# Mutational analysis of a minibinder against a putative Fe-S oxidoreductase

The target is a putative Fe-S oxidoreductase from Pleurocapsales.

Target sequence: MATWRCVKFCGACCHLEPRDRPDLDKYLSPEELELYLSMVGEGGWCNHFDRSTRECTIYERRPRFCRVKPDIFQQMYSVDVAEFNDFAIECCRQQIQGVYGKNGLEMHRYNGEVSK

Starting binder sequence: QRNRGKPSKIVRALRKFKAKLIRRVRRLRRDNPGDPEAEAEIARLIAAIERVMRIIRELLSNQ

Here is the predicted structure of the unmutated complex.
């Protein structure tokens, strides 16, 4: 009964490290790939990520590849709308695990939020 | 085939998602033999599994 939710102060989705994503060109257009790479800053973190607040400073105007929406996931990954929720949760867990570890505070908080 | 920090996080997520779909099919078959509504859901899930397998293959091509 888990439901995908964005967890404030997590920040995992803002870790853009291209080395963890060798397949970016398979689901981003050339223009989107250029934008993606231009956003990558020090340590693989997005230039728009505020480390003090752990929030995206451009949240309301995020590019498509930063949004977790059923139609966007269907366009990018060909995942059916009926399966979006479970896939999106797994994507978020894989990202949190890679950035913070599978037993960290951030994974614990995420699992608690999606179980509500 | 073994995934490390270099293999795509999307491929890892798709593999776990596929495993979840397979478990749903097994449960529906076990718990609902001969049920036409369960058979319709199983057909939908099998189609999703096949699509996920194609997506994984495409993402791994040229790796």
């Amino acid at each position: 009964m888990a439901t995908w939710r964005c967890v404030k102060f997590c920040g995992a989705c803002c870790h853009l490290e291209p080395r963890d994503r060798p397949d970016l060109d398979k689901y981003l257009s050339p223009e989107e790939l250029e934008l993606y790479l231009s956003m990558v800053g020090e340590g693989g973190w997005c230039n728009h990520f505020d480390r003090s607040t752990r929030e995206c400073t451009i949240y309301e105007r995020r590019p498509r590849f930063c949004r977790v929406k059923p139609d966007i996931f269907q366009q990018m990954y060909s995942v059916d709308v009926a399966e979006f929720n479970d896939f999106a949760i797994e994507c978020c867990r894989q990202q949190i695990q890679g950035v913070y570890g599978k037993n960290g505070l951030e994974m614990h908080r995420y699992n608690g939020e999606v179980s509500k | 085939q073994r995934n490390r920090g270099k293999p795509s996080k999307i491929v890892r997520a798709l593999r776990k998602f596929k495993a979840k779909l397979i478990r749903r099919v097994r449960r529906l078959r076990r718990d609902n033999p001969g049920d036409p509504e369960a058979e319709a859901e199983i057909a939908r899930l099998i189609a999703a599994i096949e699509r996920v397998m194609r997506i994984i293959r495409e993402l791994l091509s040229n790796q």

All structures and outcomes described here are computational predictions, not measurements.

## 1. Variant L14V/K16Y/F17Y

The mutations L14V/K16Y/F17Y fall in the binder's first helix, where L14 rests against target F87, K16 against E90, and F17 against E83, D86 and F87. The variant is predicted to bind more weakly than the running best, here the starting design. It cannot be placed reliably on the target. Shortening L14 and adding a hydroxyl to F17 may disturb the fit around target F87, but the individual effects are not separable.

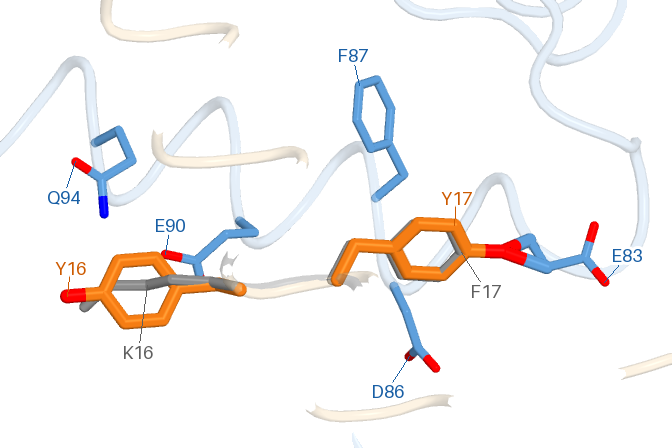
Binder F17Y and K16Y near target E83, D86, F87 and E90, with old side chains in gray, new ones in orange and target residues in blue. Each close-up shows one of several predicted models, with close polar atoms joined by dashes; the text counts only contacts that most of the models share.

## 2. Variant R4F

R4F replaces an arginine in the binder's N-terminal loop that has no consistent contact with the target. Predicted binding is essentially unchanged, and the mutation is not kept. The phenylalanine also finds no partner. Binder N3 now meets target P22, and binder K9 forms a backbone hydrogen bond with target D20, without evident benefit.

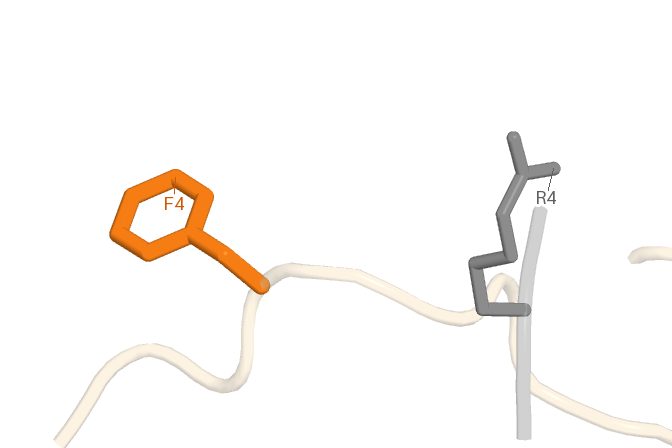
Binder R4F, with the old binder overlaid on the new pose and no target residue close enough to draw.

## 3. Variant L59K/S61Q/Q63W

L59K/S61Q/Q63W alters the binder's C-terminal end. L59, in the second helix, lies against target D23 and K26, while in the following loop S61 hydrogen-bonds to K26 and Q63 grazes P22 and D23. The change is predicted to hurt binding and is discarded. No dependable pose emerges. Putting a lysine in place of the leucine beside target K26 could be unfavorable, although either other mutation may contribute.

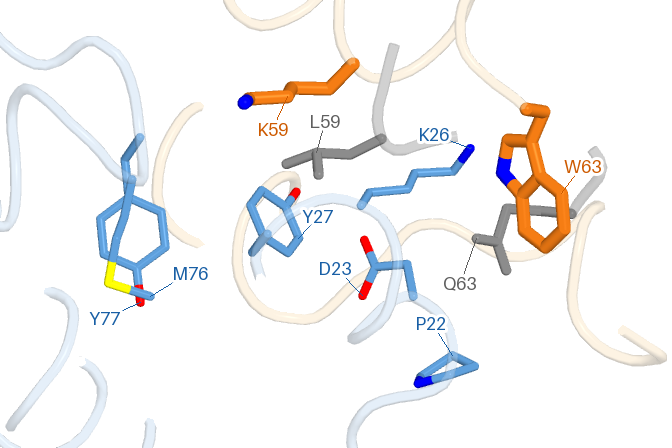
Binder L59K and Q63W near target P22, D23, K26 and Y27.

## 4. Variant K9E/A13V/L59V

K9E/A13V/L59V involves both binder helices. K9 forms a salt bridge with target D20 and a hydrogen bond with Q95, A13 sits against target E90 and C91, and L59 meets target D23 and K26. Predicted affinity is compromised, so the starting design stands. The binding mode becomes uncertain. Glutamate could repel target D20, and the branched valines may be too bulky at position 13 or too short at position 59.

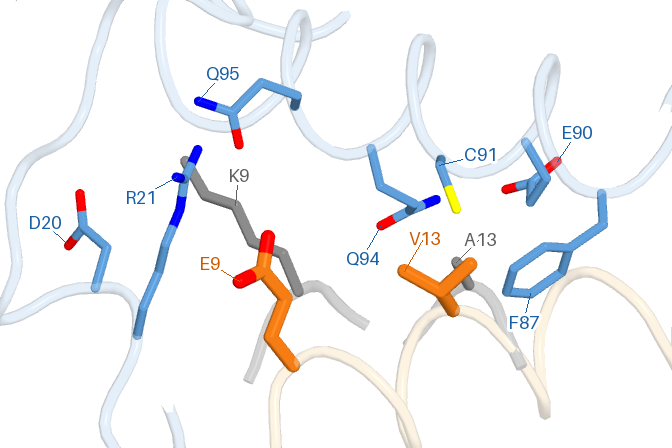
Binder K9E and A13V near target D20, E90, C91 and Q95.

## 5. Variant G5K/I10W

G5K/I10W changes a binder loop glycine with no regular partner and a first-helix isoleucine that leans on target Y77. Computed affinity decreases relative to the running best, and the pair is dropped. The complex is no longer modelled with confidence. Crowding by the large tryptophan is a plausible cause, though the lysine is not tested separately.

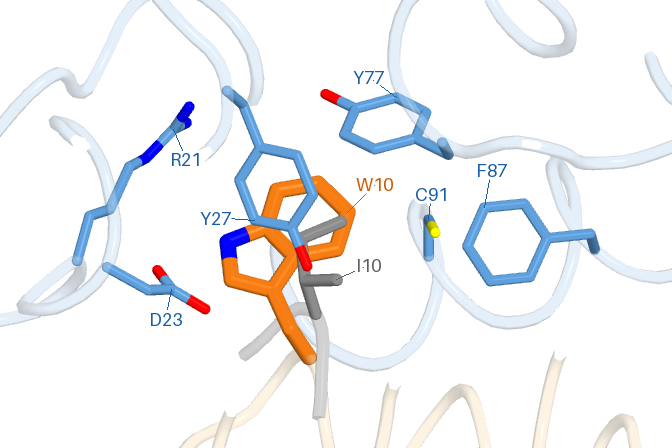
Binder I10W near target Y27, Y77 and F87.

## 6. Variant S8P

S8P affects the binder residue just before the first helix, which touches target P22 and hydrogen-bonds to D23. Against the running best, its predicted binding is judged worse, and serine stays. The variant has no well-defined position on the target. Proline has neither a hydroxyl nor a backbone NH to donate, so losing the bond to target D23 is a likely explanation, perhaps alongside a stiffer backbone.

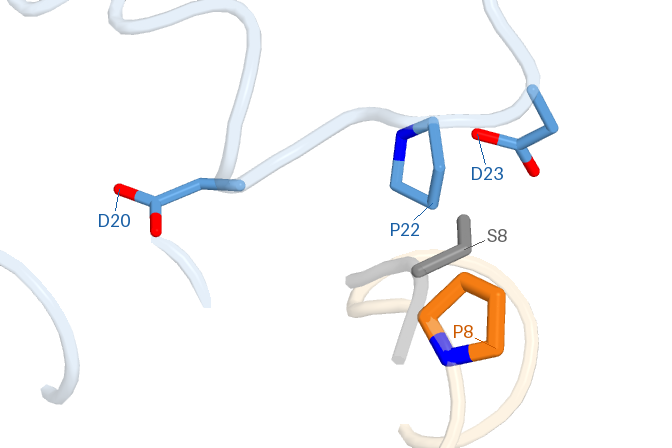
Binder S8P beside target D20, P22 and D23.

## 7. Variant G5E

G5E places an acid at the binder's loop glycine, which does not engage the target. The variant is predicted to be comparable to the running best and is not adopted. The glutamate remains unengaged, although binder K9 gains a backbone hydrogen bond with target D20. Position 5 appears to tolerate a side chain, which points tentatively to I10W as the difficulty in variant 5.

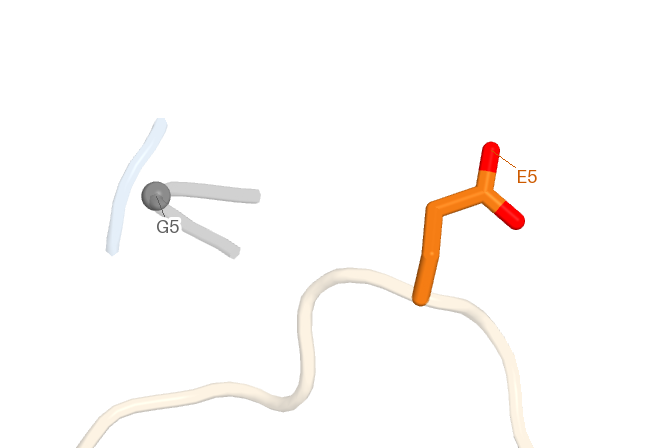
Binder G5E, with the old binder overlaid on the new pose and no target residue within drawing range.

## 8. Variant I55F

I55F enlarges a residue in the binder's second helix that contacts target S78. In the prediction it is a large improvement, and it becomes the running best. The phenylalanine lies against target Y77 instead, and its broad aromatic face probably buries more nonpolar surface than isoleucine can. The backbone bond between binder K9 and target D20 also appears, but it accompanies neutral mutations too and is unlikely to explain the gain.

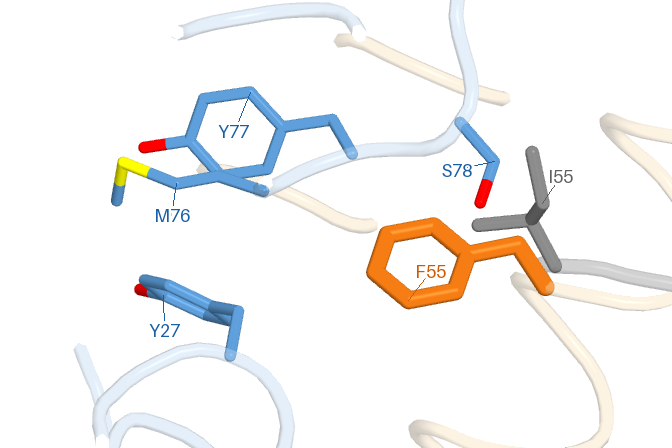
Binder I55F near target Y27, M76, Y77 and S78.

## 9. Variant R54E

R54E reverses the charge of the adjacent binder residue, which has no lasting target contact. The change is predicted to be neutral for binding, so I55F remains the running best. Glutamate likewise stays clear of the target, suggesting that charge matters little here despite the productive neighbor.

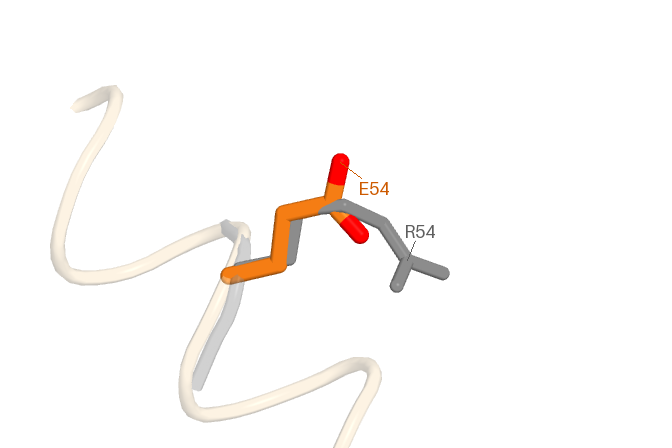
Binder R54E, with no target residue near enough to show.

## 10. Variant L14I

L14I substitutes an isomer for the binder leucine that rests against target F87. Predicted affinity is reduced, and leucine is retained. Isoleucine still reaches F87, but binder F17 loses target V79, and binder K20 loses its packing and salt bridge with target D86. Branching next to the backbone may shift how the helix sits, an interpretation that also fits the valine in variant 1.

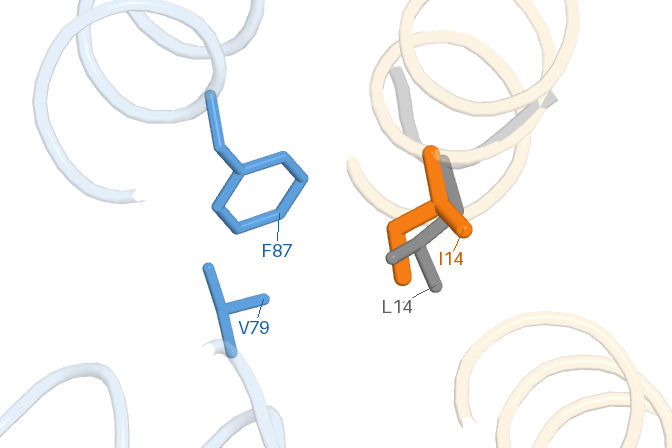
Binder L14I beside target V79 and F87.

## 11. Variant K9I/S61R

K9I/S61R changes both ends of the binder. K9 has a salt bridge and a backbone bond to target D20 and a hydrogen bond to Q95, but lies near the like-charged target R21. S61 now only brushes target K26. Computed affinity increases relative to the running best, and both mutations are carried forward.

I9 keeps the backbone bond and nestles against target D20, Q94 and Q95. R61 makes a backbone hydrogen bond with target K26, despite their like charges. Binder E58 and Q63 gain contacts with target K26 and P22, respectively, while binder I10 loses one with target F87. Nonpolar packing and relief of repulsion from R21 may outweigh the lost salt bridge, but neither mutation can be credited alone.

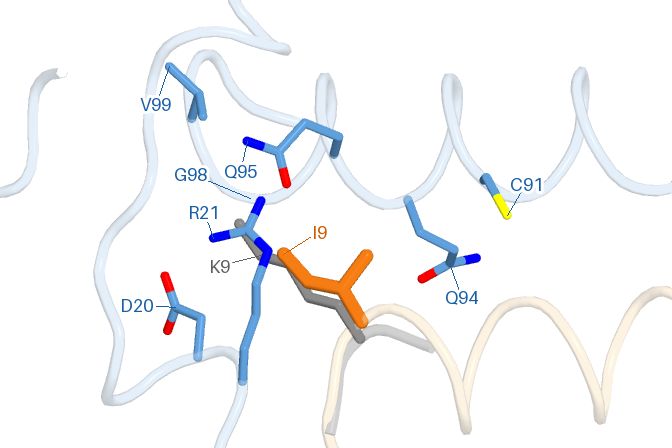
Binder K9I near target D20, R21, Q94 and Q95.

## 12. Variant E37A

E37A removes an acid from the binder's second helix, at a position with no persistent target contact. Its predicted binding is judged equivalent to that of the running best, which is unchanged. Alanine makes no contact either. Binder E58 loses touch with target K26, suggesting that this interaction contributes little.

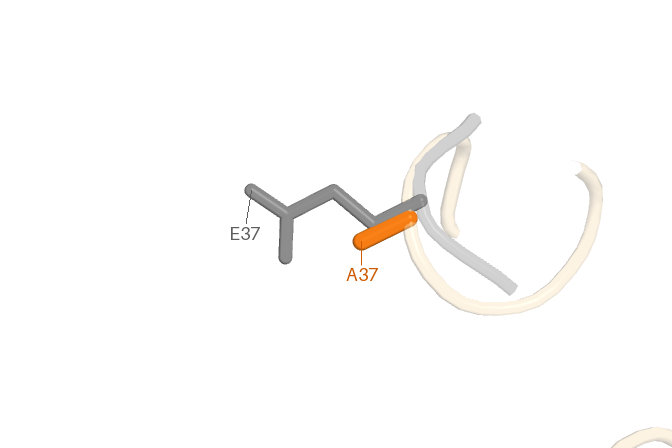
Binder E37A, with no target residue close enough to appear.

## 13. Variant I10E/K20Q/L21M

I10E/K20Q/L21M lies along the binder's first helix. I10 rests against target Y27 and Y77, K20 forms a salt bridge with target D86, and L21 skims target E83. The variant is predicted to bind far more weakly than the running best and is rejected.

E10 gains a salt bridge with target R21 and a hydrogen bond with Y27, but sits close to the acidic D23. Q20 trades the salt bridge for a hydrogen bond with target E90, and M21 remains marginal. Binder I9, E58 and L59 lose contacts with target D20, K26 and Y27, respectively. The new polar bonds probably cannot repay the cost of placing a charge between tyrosines and giving up the D86 pairing.

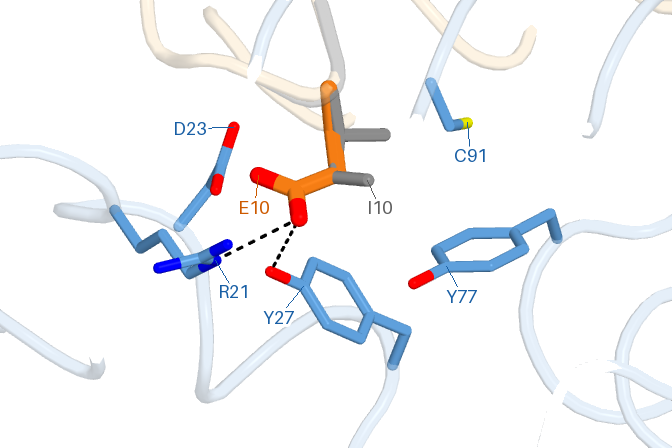
Binder I10E among target R21, D23, Y27 and Y77.

## 14. Variant F17W

F17W enlarges the binder ring that lies against target V79, E83, D86 and F87. The prediction marks this as a step backward, and phenylalanine is kept. Tryptophan touches the same residues, so the contacts do not explain the loss. The site may simply suit a smaller, wholly nonpolar ring.

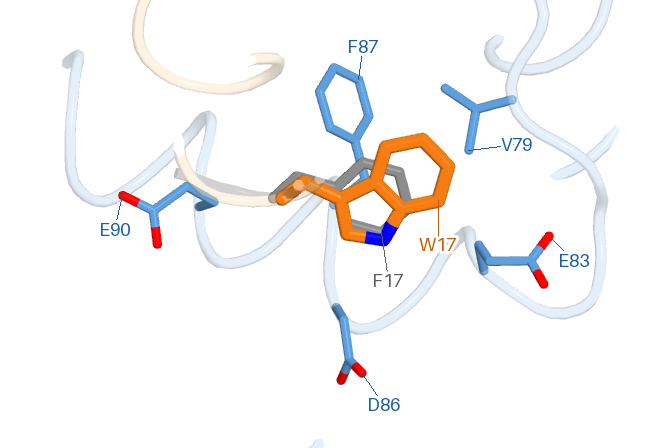
Binder F17W against target V79, E83, D86 and F87.

## 15. Variant R24K/N32A/V52A

R24K/N32A/V52A alters the binder's first helix, connecting loop and second helix, respectively, at positions without stable target contacts. The change is predicted to help binding, and this variant becomes the running best. K24 forms a salt bridge with target D86, and binder L21 settles against target E83, while neither alanine engages the target. Extending the interface along this acidic surface is a plausible explanation, although indirect effects of the alanines cannot be excluded.

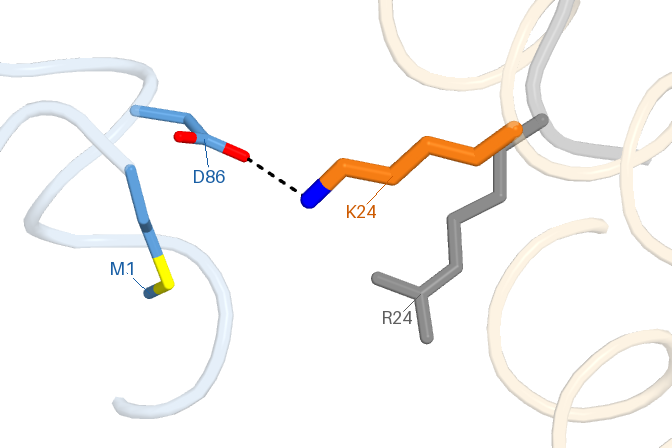
Binder R24K with target M1 and D86.

## 16. Variant A13G

A13G removes the binder methyl group that sits against target E90 and C91. Predicted affinity is diminished, so alanine stays. Glycine makes only glancing contact with target F87, E90, C91 and Q94. It probably leaves a gap at the interface and may also destabilize the helix.

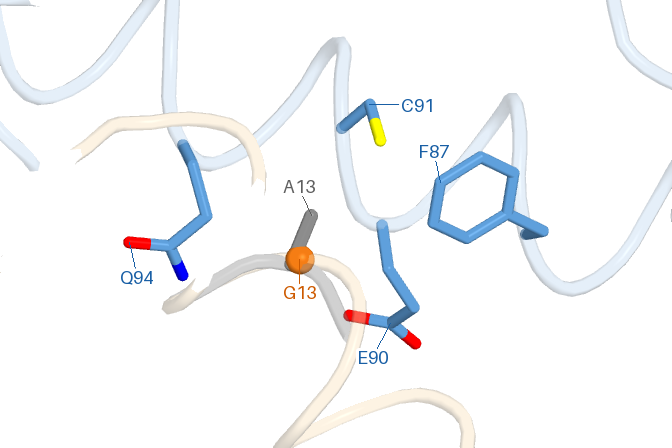
Binder A13G facing target F87, E90, C91 and Q94.

## 17. Variant F17D

F17D puts a short acid in place of the binder ring that contacts target V79, E83, D86 and F87. Computed affinity falls sharply relative to the running best, and the mutation is discarded. No reliable bound arrangement is found. Aspartate presumably forfeits the nonpolar packing while repelling target E83 and D86.

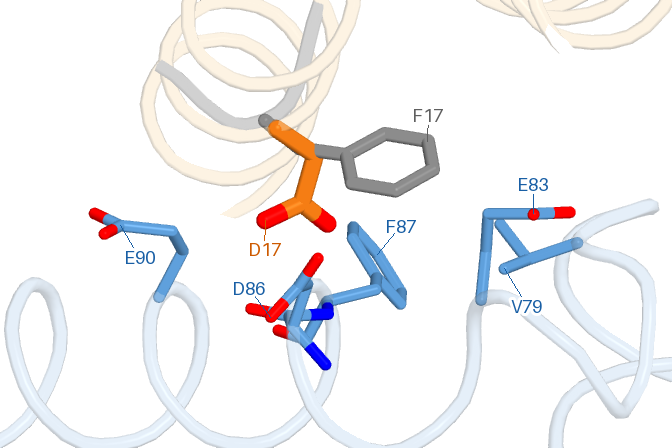
Binder F17D overlaid on the earlier design's pose, near target V79, E83, D86 and F87.

## 18. Variant I9Y/A13R/R44S

I9Y/A13R/R44S spans both binder helices. I9 contacts target D20, Q94 and Q95, A13 meets target E90 and C91, and R44 forms a salt bridge with target E83. Predicted binding is judged far worse than that of the running best, and the mutations are not kept. The variant's placement is uncertain. Arginine may not fit the space alanine occupies, tyrosine may crowd its neighbors, and serine is too short and uncharged to replace the salt bridge.

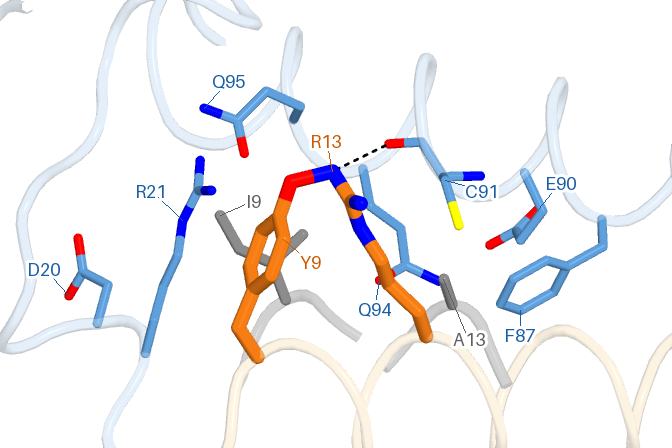
Binder I9Y and A13R near target D20, E90, C91, Q94 and Q95.

## The final design and the target's preferences

The best design overall is variant 15, which carries K9I/R24K/N32A/V52A/I55F/S61R. It is predicted to bind far better than the starting design, with a confidently modelled interface.

Final binder sequence: QRNRGKPSIIVRALRKFKAKLIRKVRRLRRDAPGDPEAEAEIARLIAAIERAMRFIRELLRNQ

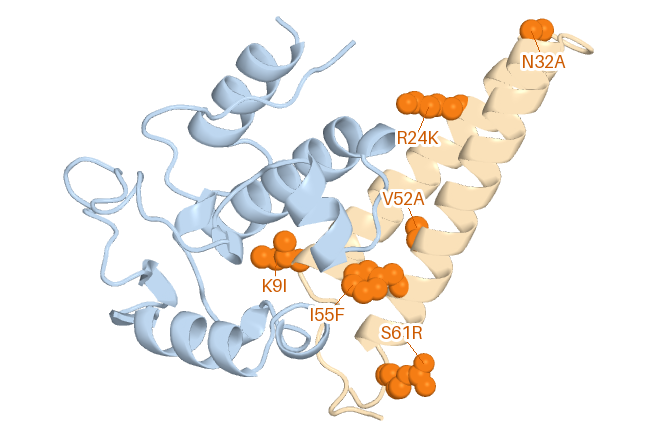
The final complex, with the target in pale blue, the binder in pale orange and side chains that differ from the start as orange spheres.

The predictions favor a closely fitted nonpolar core. The clearest gain comes from phenylalanine at binder position 55, against target Y77. On the first helix, single mutations support alanine at 13 against target E90 and C91, leucine at 14 against F87, and phenylalanine at 17 against V79, E83, D86 and F87. Evidence from combined mutations also favors isoleucine at 9 near target Q94 and Q95, isoleucine at 10 against Y27 and Y77, and leucine at 59 against D23, K26 and Y27.

Around this core, the predictions favor serine at binder position 8 to hydrogen-bond with target D23. They also favor basic residues facing the acidic target helix, with binder K20 and K24 paired to D86 and R44 to E83, although none of these is tested alone. Binder positions 4, 5, 37 and 54 appear indifferent to the mutations tried singly.

The predictions disfavor proline at binder position 8, branching near the backbone at 14, glycine at 13, and tryptophan or aspartate at 17. Less directly, they argue against larger residues at 13, acids at 9 and 10, and tryptophan at 10.